Substitutions in a minibinder against a Brevundimonas BLUF domain protein

Target, a BLUF domain-containing protein from Brevundimonas sp.: MTDLLRTVFVCKTAAAVGATTLSVAQILGASDRNNRRDHLTSIMLFHAGQVLQAVEGQRGDLDRLLTRLREDGRIQTLKVLATTPIPHRRFAAPAALCGLSDASVARRLDGRALDDLTAAEAEDMLASCIVAPAEAA

Starting minibinder, 93 residues: EEEEEEDDDYMTREELIKMLRALLKVMKRLRRAKEEGKISEKEFREKMRTLLGAYRILFAFLRIIEGGGEDYYEIFDDEEDYEIFIELIIEFR

Predicted starting complex, target first:
């Protein structure tokens, strides 16, 4: 396969995005459609009006995504934390929701915002998004 | 006293169902707005397509937690809501 990349970034939006189911749904649905078209896979974490994402794909498709997001008037800021070559995709779906609870995210942040995280911290948090196996008692 | 932290790390089935129900209420309001002429057919279809995509994502996550099955019935409060949802799924696929 050609070079796959993973870009980790944080977006802050103009409204209280992520504070309501509607705002989360709007972002998830748009991302699912756009990422499917562009052969991207991703995971998203919503917290306190910000969205932390990891998106995987080829460089050209990732560049198109980032250009589109920078031109989106509803996104106030977009901060890229890292872009890293990867041997294989970690995420299977065009868009997925992080399984961590809001309380768990808040605890891990310890008073910081998502855009305060280093690249390593953000990747560690996104790696922790994996939901426990379906053997819950 | 000290055993609950593991259960607090992840979203629960109940939280996901609440999100799905809230999303259905938004879909119903959107459909009503179109019927009342408050939004155009184009705006309705664009917004509904987005909401149904989100529903698919949340439902897939719920299936991972529960191991699959037919969970539509648990999400809906009554038959009418279920029928509306099915009609929307069919129309947009």
């Amino acid at each position: 396969m050609t070079d796959l990349l993973r870009t980790v970034f944080v977006c802050k939006t103009a409204a209280a995005v992520g504070a309501t189911t509607l705002s989360v749904a709007q972002i998830l649905g748009a991302s699912d459609r756009n990422n499917r078209r562009d052969h991207l896979t991703s995971i998203m974490l919503f917290h306190a009006g910000q969205v932390l994402q990891a998106v995987e794909g080829q460089r050209g498709d990732l560049d198109r995504l980032l250009t589109r997001l920078r031109e989106d008037g509803r996104i106030q800021t977009l901060k890229v934390l890292a872009t890293t070559p990867i041997p294989h995709r970690r995420f299977a779906a065009p868009a997925a929701l992080c399984g961590l609870s809001d309380a768990s995210v808040a605890r891990r942040l310890d008073g910081r915002a998502l855009d305060d995280l280093t690249a390593a911290e953000a990747e560690d948090m996104l790696a922790s998004c994996i939901v426990a196996p379906a053997e819950a008692a | 006293e000290e055993e609950e932290e593991e259960d607090d790390d992840y979203m629960t089935r109940e939280e996901l169902i609440k999100m799905l129900r809230a999303l259905l209420k938004v879909m119903k309001r959107l459909r009503r707005a179109k019927e009342e002429g408050k939004i155009s057919e184009k705006e309705f279809r664009e917004k509904m397509r987005t909401l149904l995509g989100a529903y698919r994502i949340l439902f897939a996550f719920l299936r991972i937690i529960e191991g699959g099955g037919e969970d539509y019935y648990e999400i809906f409060d009554d038959e009418e809501d279920y029928e509306i949802f099915i009609e929307l799924i069919i129309e947009f696929r």

The target site combines a helical face, from T21 to R36, with loops at A95 to S101 and I130 to A132, plus nearby helical residues S104, R107 and S128. The binder lays two helices against that face and runs its N-terminal loop alongside target G99 to S101. All structures and binding outcomes here are computer predictions, not measurements. The starting design is the first lead.

The first mutant is Y10F/L23F. Loop residue Y10 rests on target G99, L100 and V131 and hydrogen bonds to the S128 backbone, while L23, in helix 1, meets target A25. Predicted affinity decreases sharply, and the model cannot place the binder reliably. Losing the tyrosine hydroxyl or crowding the small alanine could each be responsible.

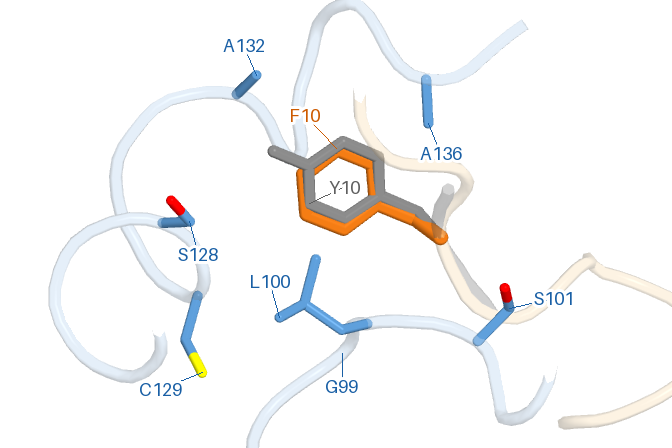
Y10F near target G99, L100 and S128, with the old side chain gray, the new one orange and target residues blue. Here and below, any dashes link polar atoms that lie close in one sampled model; a bond that most other predictions lack is treated as absent in the text.

E5A/Y10F/L23R/L51V alters the same positions along with loop residue E5, which pairs with target R107, and helix 2 residue L51, which grazes target L22 and A25. The set is computed to be strongly unfavorable. No dependable pose emerges, and the shared changes at binder positions 10 and 23 remain suspects. The starting design stays.

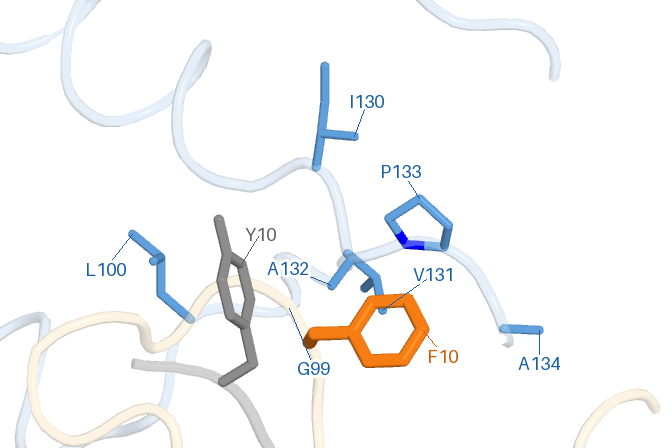
Y10F near target G99, L100 and V131, with the mutant laid onto the earlier design's pose.

In M11I/Y73R, both positions lie in loops. M11 touches target L97 and shares a backbone hydrogen bond with G99, while Y73 has no lasting target contact. Predicted affinity is essentially unchanged, and the lead stays. I11 leans on target G99 instead of L97 but keeps the backbone bond, which may matter more than the side chain. R73 stays clear of the target.

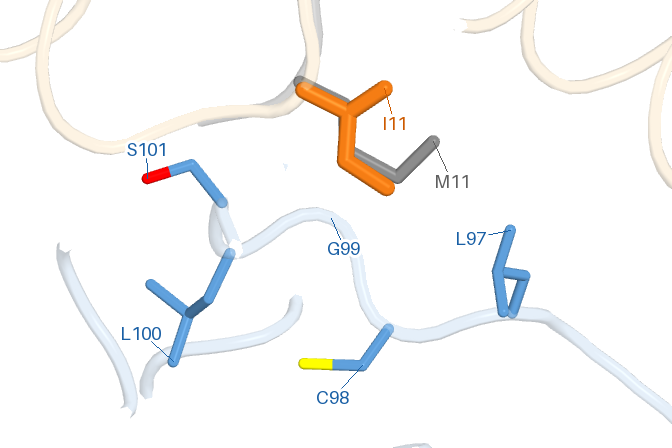
M11I beside target L97 to S101.

E46D/F61Y changes helix 2, where E46 makes no steady contact and F61 lies against target G99 and V131. The pair is predicted to boost binding and becomes the current lead. D46 forms a hydrogen bond involving the backbone with target R33. Y61 keeps G99 but leaves V131, and binder M11 now also touches target G99. The new bond or closer packing on the glycine may help, but neither substitution is isolated.

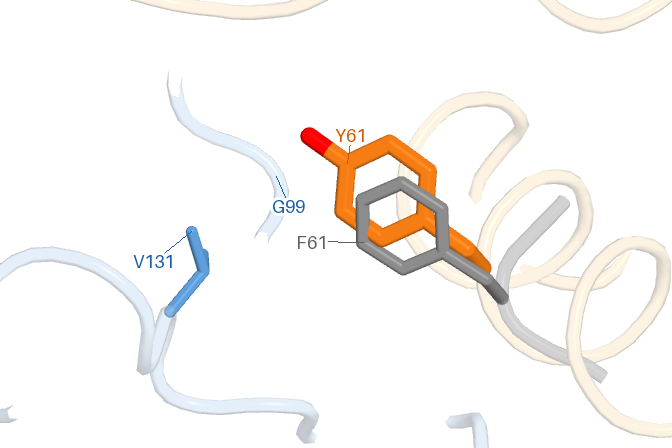
F61Y with target G99 and V131.

Y10D replaces the ring that covers target G99, L100 and V131 and bonds to S128. Predicted affinity decreases steeply, leaving no credible pose. This single substitution shows that the position matters: a short, charged aspartate presumably can neither cover the nonpolar patch nor reach the S128 backbone.

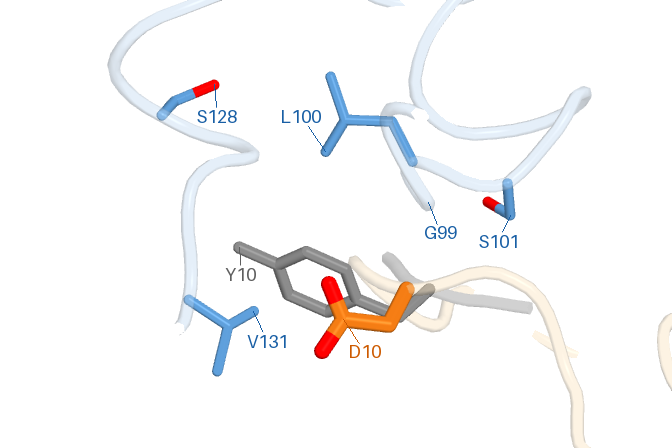
Y10D near target G99, L100, S128 and V131.

Next comes T50K/R56Q in helix 2. T50 sits against target Q26 and G29, and R56 has no persistent contact in the current lead. The mutant is predicted to diminish binding and is dropped. K50 shifts to target G29 and A30, while Q56 engages nothing. A long cation may fit poorly so near target R33, although a contribution from R56Q cannot be excluded.

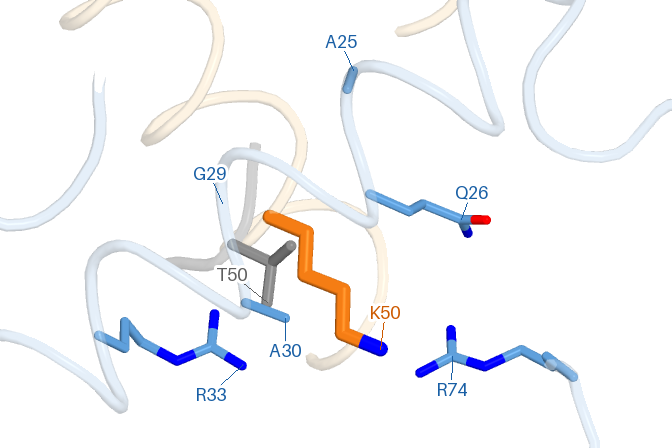
T50K among target Q26, G29, A30 and R33.

D9R/M19Y involves loop residue D9, which pairs backbones with target S101 and forms a salt bridge with R107, and helix 1 residue M19, which brushes target T21 and V24. This combination is computed to be unfavorable. R9 keeps the backbone pairing and adds a bond to target S101, and Y19 settles on T21. The lost salt bridge may cost something, but so may the bulkier ring.

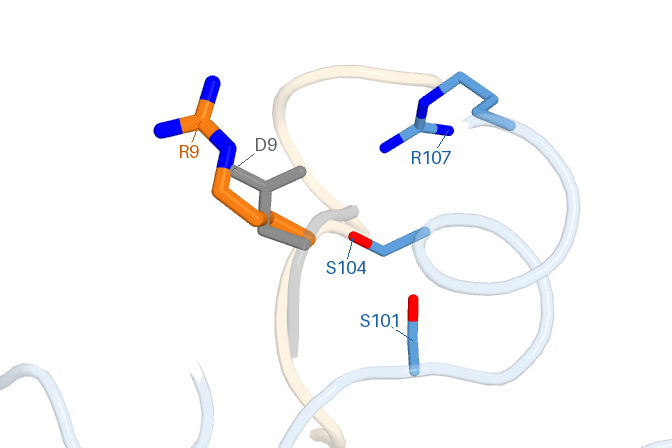
D9R with target S101, S104 and R107.

In D8E/D9K/D46V/L58F, D8 and D9 start out bonded to target S101, D9 also to R107, and D46 to R33. L58, in helix 2, only skims target L28 and L97. The computed effect is neutral, so the current lead stands. E8 and K9 retain the S101 bonds, and K9 touches target L100, but it loses the salt bridge and approaches the like-charged R108. V46 loses contact, while F58 spreads over target V24, A25, L28 and L97. Gains and losses may cancel, and the salt bridge appears dispensable in this setting.

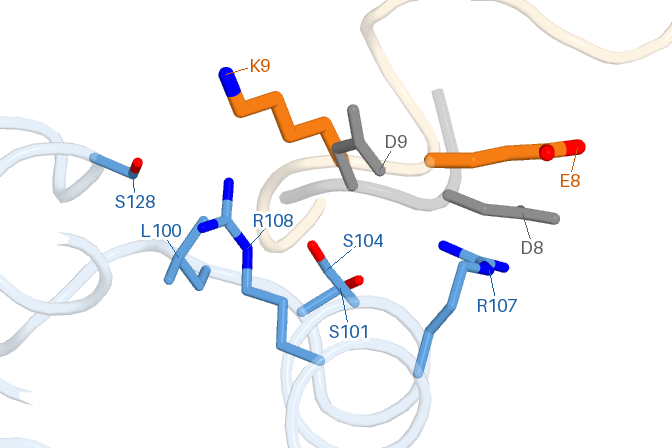
D9K and D8E near target L100, S101, R107 and R108.

A22E lengthens a helix 1 residue that touches target T21. Predicted affinity increases, and the substitution joins the current lead. E22 keeps the packing and adds a hydrogen bond to T21. The likely reason is that a carboxylate is a good acceptor for the threonine's polar groups, which an alanine methyl cannot satisfy.

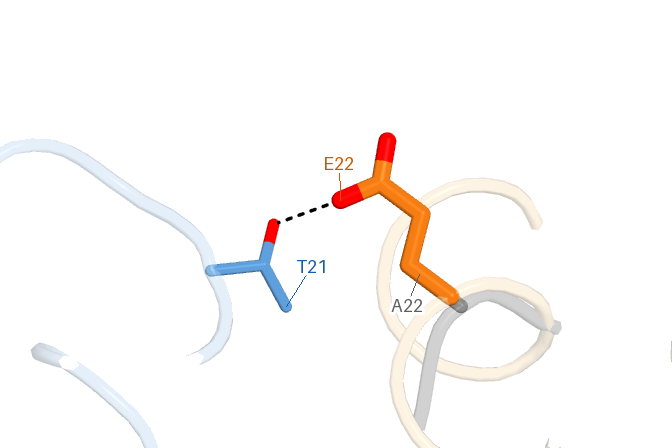
A22E next to target T21.

R49E/I64W again concerns helix 2. R49 lies against the like-charged target R33, and I64 just reaches target V131. Binding is predicted to hold level, and neither substitution is kept. E49 forms a salt bridge with target R33 and W64 covers I130, A132 and P133, while binder I57 loses target A96. The added contacts look helpful and do not explain the flat result.

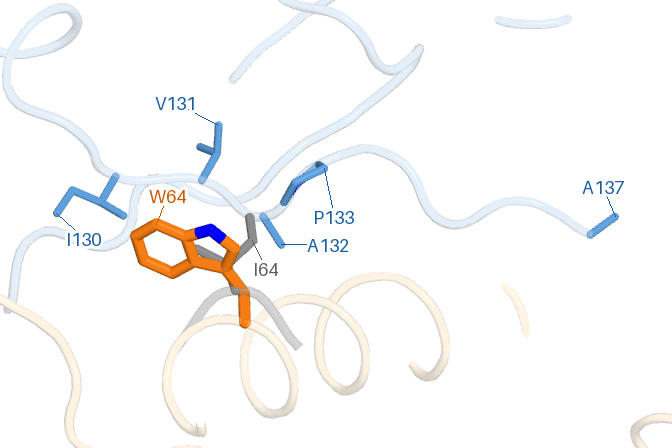
I64W beside target I130 to P133.

I57V trims a helix 2 side chain nestled among target L28, D32, A95 and A96. Predicted affinity stays about the same, as does the lead. V57 reaches the same residues, suggesting that isoleucine's extra carbon adds little.

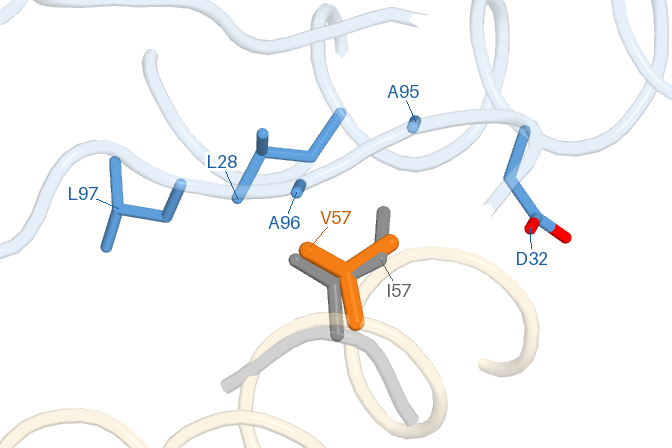
I57V among target L28, D32, A95 and A96.

G69P changes a loop glycine with no steady target contact. It is computed to be neutral and is not carried forward. P69 also makes no contact, so any stiffening of this loop seems to matter little.

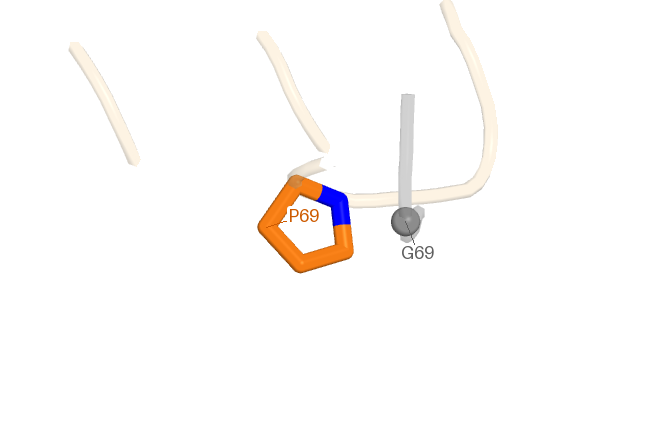
G69P, with no target residue close enough to be drawn.

In Y10K/R49H, the outgoing Y10 touches target G99 and L100 and bonds to S128, while R49 abuts target R33. Predicted affinity decreases. K10 retains only target L100, H49 still touches R33, and binder D46 gains a salt bridge to that arginine. Lysine's aliphatic stem may replace part of the ring's packing, which would fit a milder loss than with aspartate, though R49H complicates the comparison.

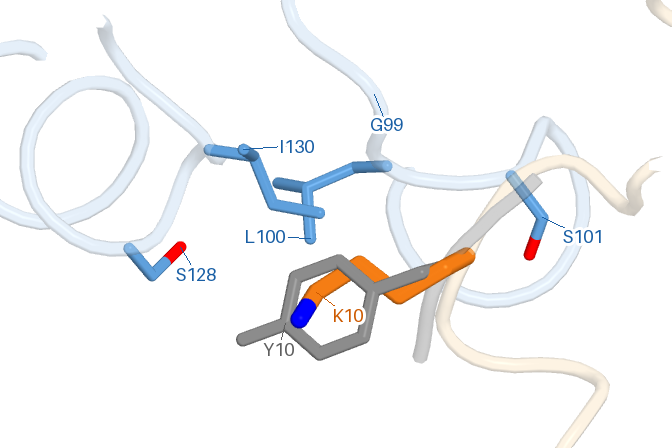
Y10K near target G99, L100 and S128.

E5D/L23F/R49Y/A54L follows. E5 has no stable contact in the current lead, and R49 abuts target R33. L23 lightly touches target A25, on which helix 2 residue A54 also rests. The mutant is predicted to diminish binding severely, and its placement is unreliable. Larger side chains converging on target A25 may force the helices away, but no single substitution can be blamed.

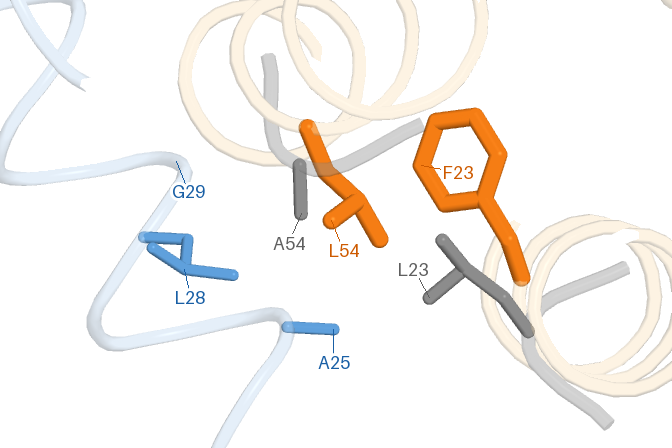
A54L and L23F near target A25, L28 and G29.

E4Q/E6V/A54G/I57V alters the loop glutamates E4 and E6, neither in steady contact, along with A54 on target A25 and I57 among target L28, D32, A95 and A96. The set is computed to be favorable and becomes the current lead. Q4 and V6 remain unengaged, G54 skims target A25, L28 and G29, and V57 keeps its neighbors. Binder Y61 takes over target L97 from binder M11. Since I57V alone is neutral, the gain probably involves the other substitutions, perhaps through glycine letting helix 2 sit closer or through reduced charge in the tail.

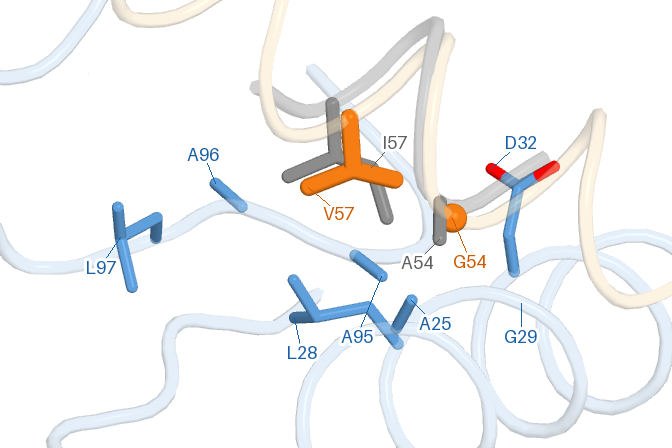
I57V and A54G with target A25, L28, G29, D32 and A95.

L58F enlarges a helix 2 residue that now packs against target L28. Predicted affinity decreases, so the lead is retained. F58 reaches target T21, V24, A25, L28 and L97, and binder Y10, M11 and V26 gain target V131, L97 and L22, respectively. However, binder V57, Y61 and I64 lose target D32, L97 and A132. The ring may displace helix 2, a cost that could have been absent or masked in the earlier neutral combination.

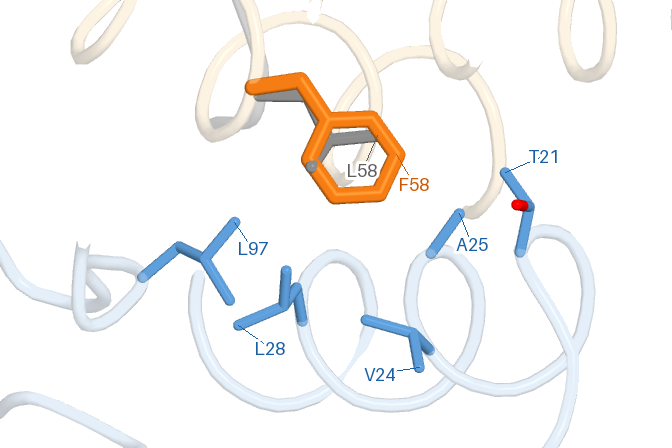
L58F among target T21, V24, A25, L28 and L97.

The best design carries E4Q/E6V/A22E/E46D/A54G/I57V/F61Y. It has a confidently modelled interface and is predicted to bind far better than the start.

Final sequence: EEEQEVDDDYMTREELIKMLRELLKVMKRLRRAKEEGKISEKEFRDKMRTLLGGYRVLFAYLRIIEGGGEDYYEIFDDEEDYEIFIELIIEFR

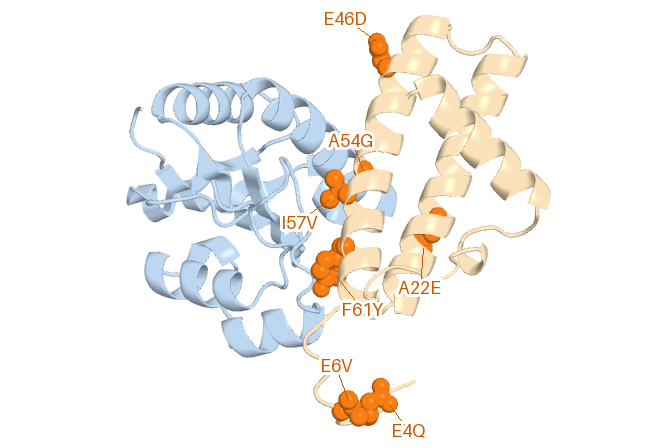
The final complex, with the target pale blue, the binder pale orange and side chains that differ from the start as orange spheres.

The predictions favor a binder loop whose residues 8, 9 and 11 make backbone hydrogen bonds with target S101 and G99, with tyrosine at position 10 covering target L100 and bonding to S128. Acidic residues at binder positions 7 and 9 pair with target R107, though the pairing from 9 appears negotiable. On helix 1, glutamate at 22 suits target T21.

Along helix 2, the predictions favor compact side chains against the target's A25 to G29 face: threonine at 50, glycine at 54, valine or isoleucine at 57 and leucine at 58. Tyrosine at 61 covers target L97 and G99, although its benefit, like that of G54, is seen only in combination. They argue against replacing Y10 or putting phenylalanine at 58 in the final design and, less certainly, against bulk at 23 and 54 or lysine at 50. Extra contacts alone do not reliably raise predicted affinity.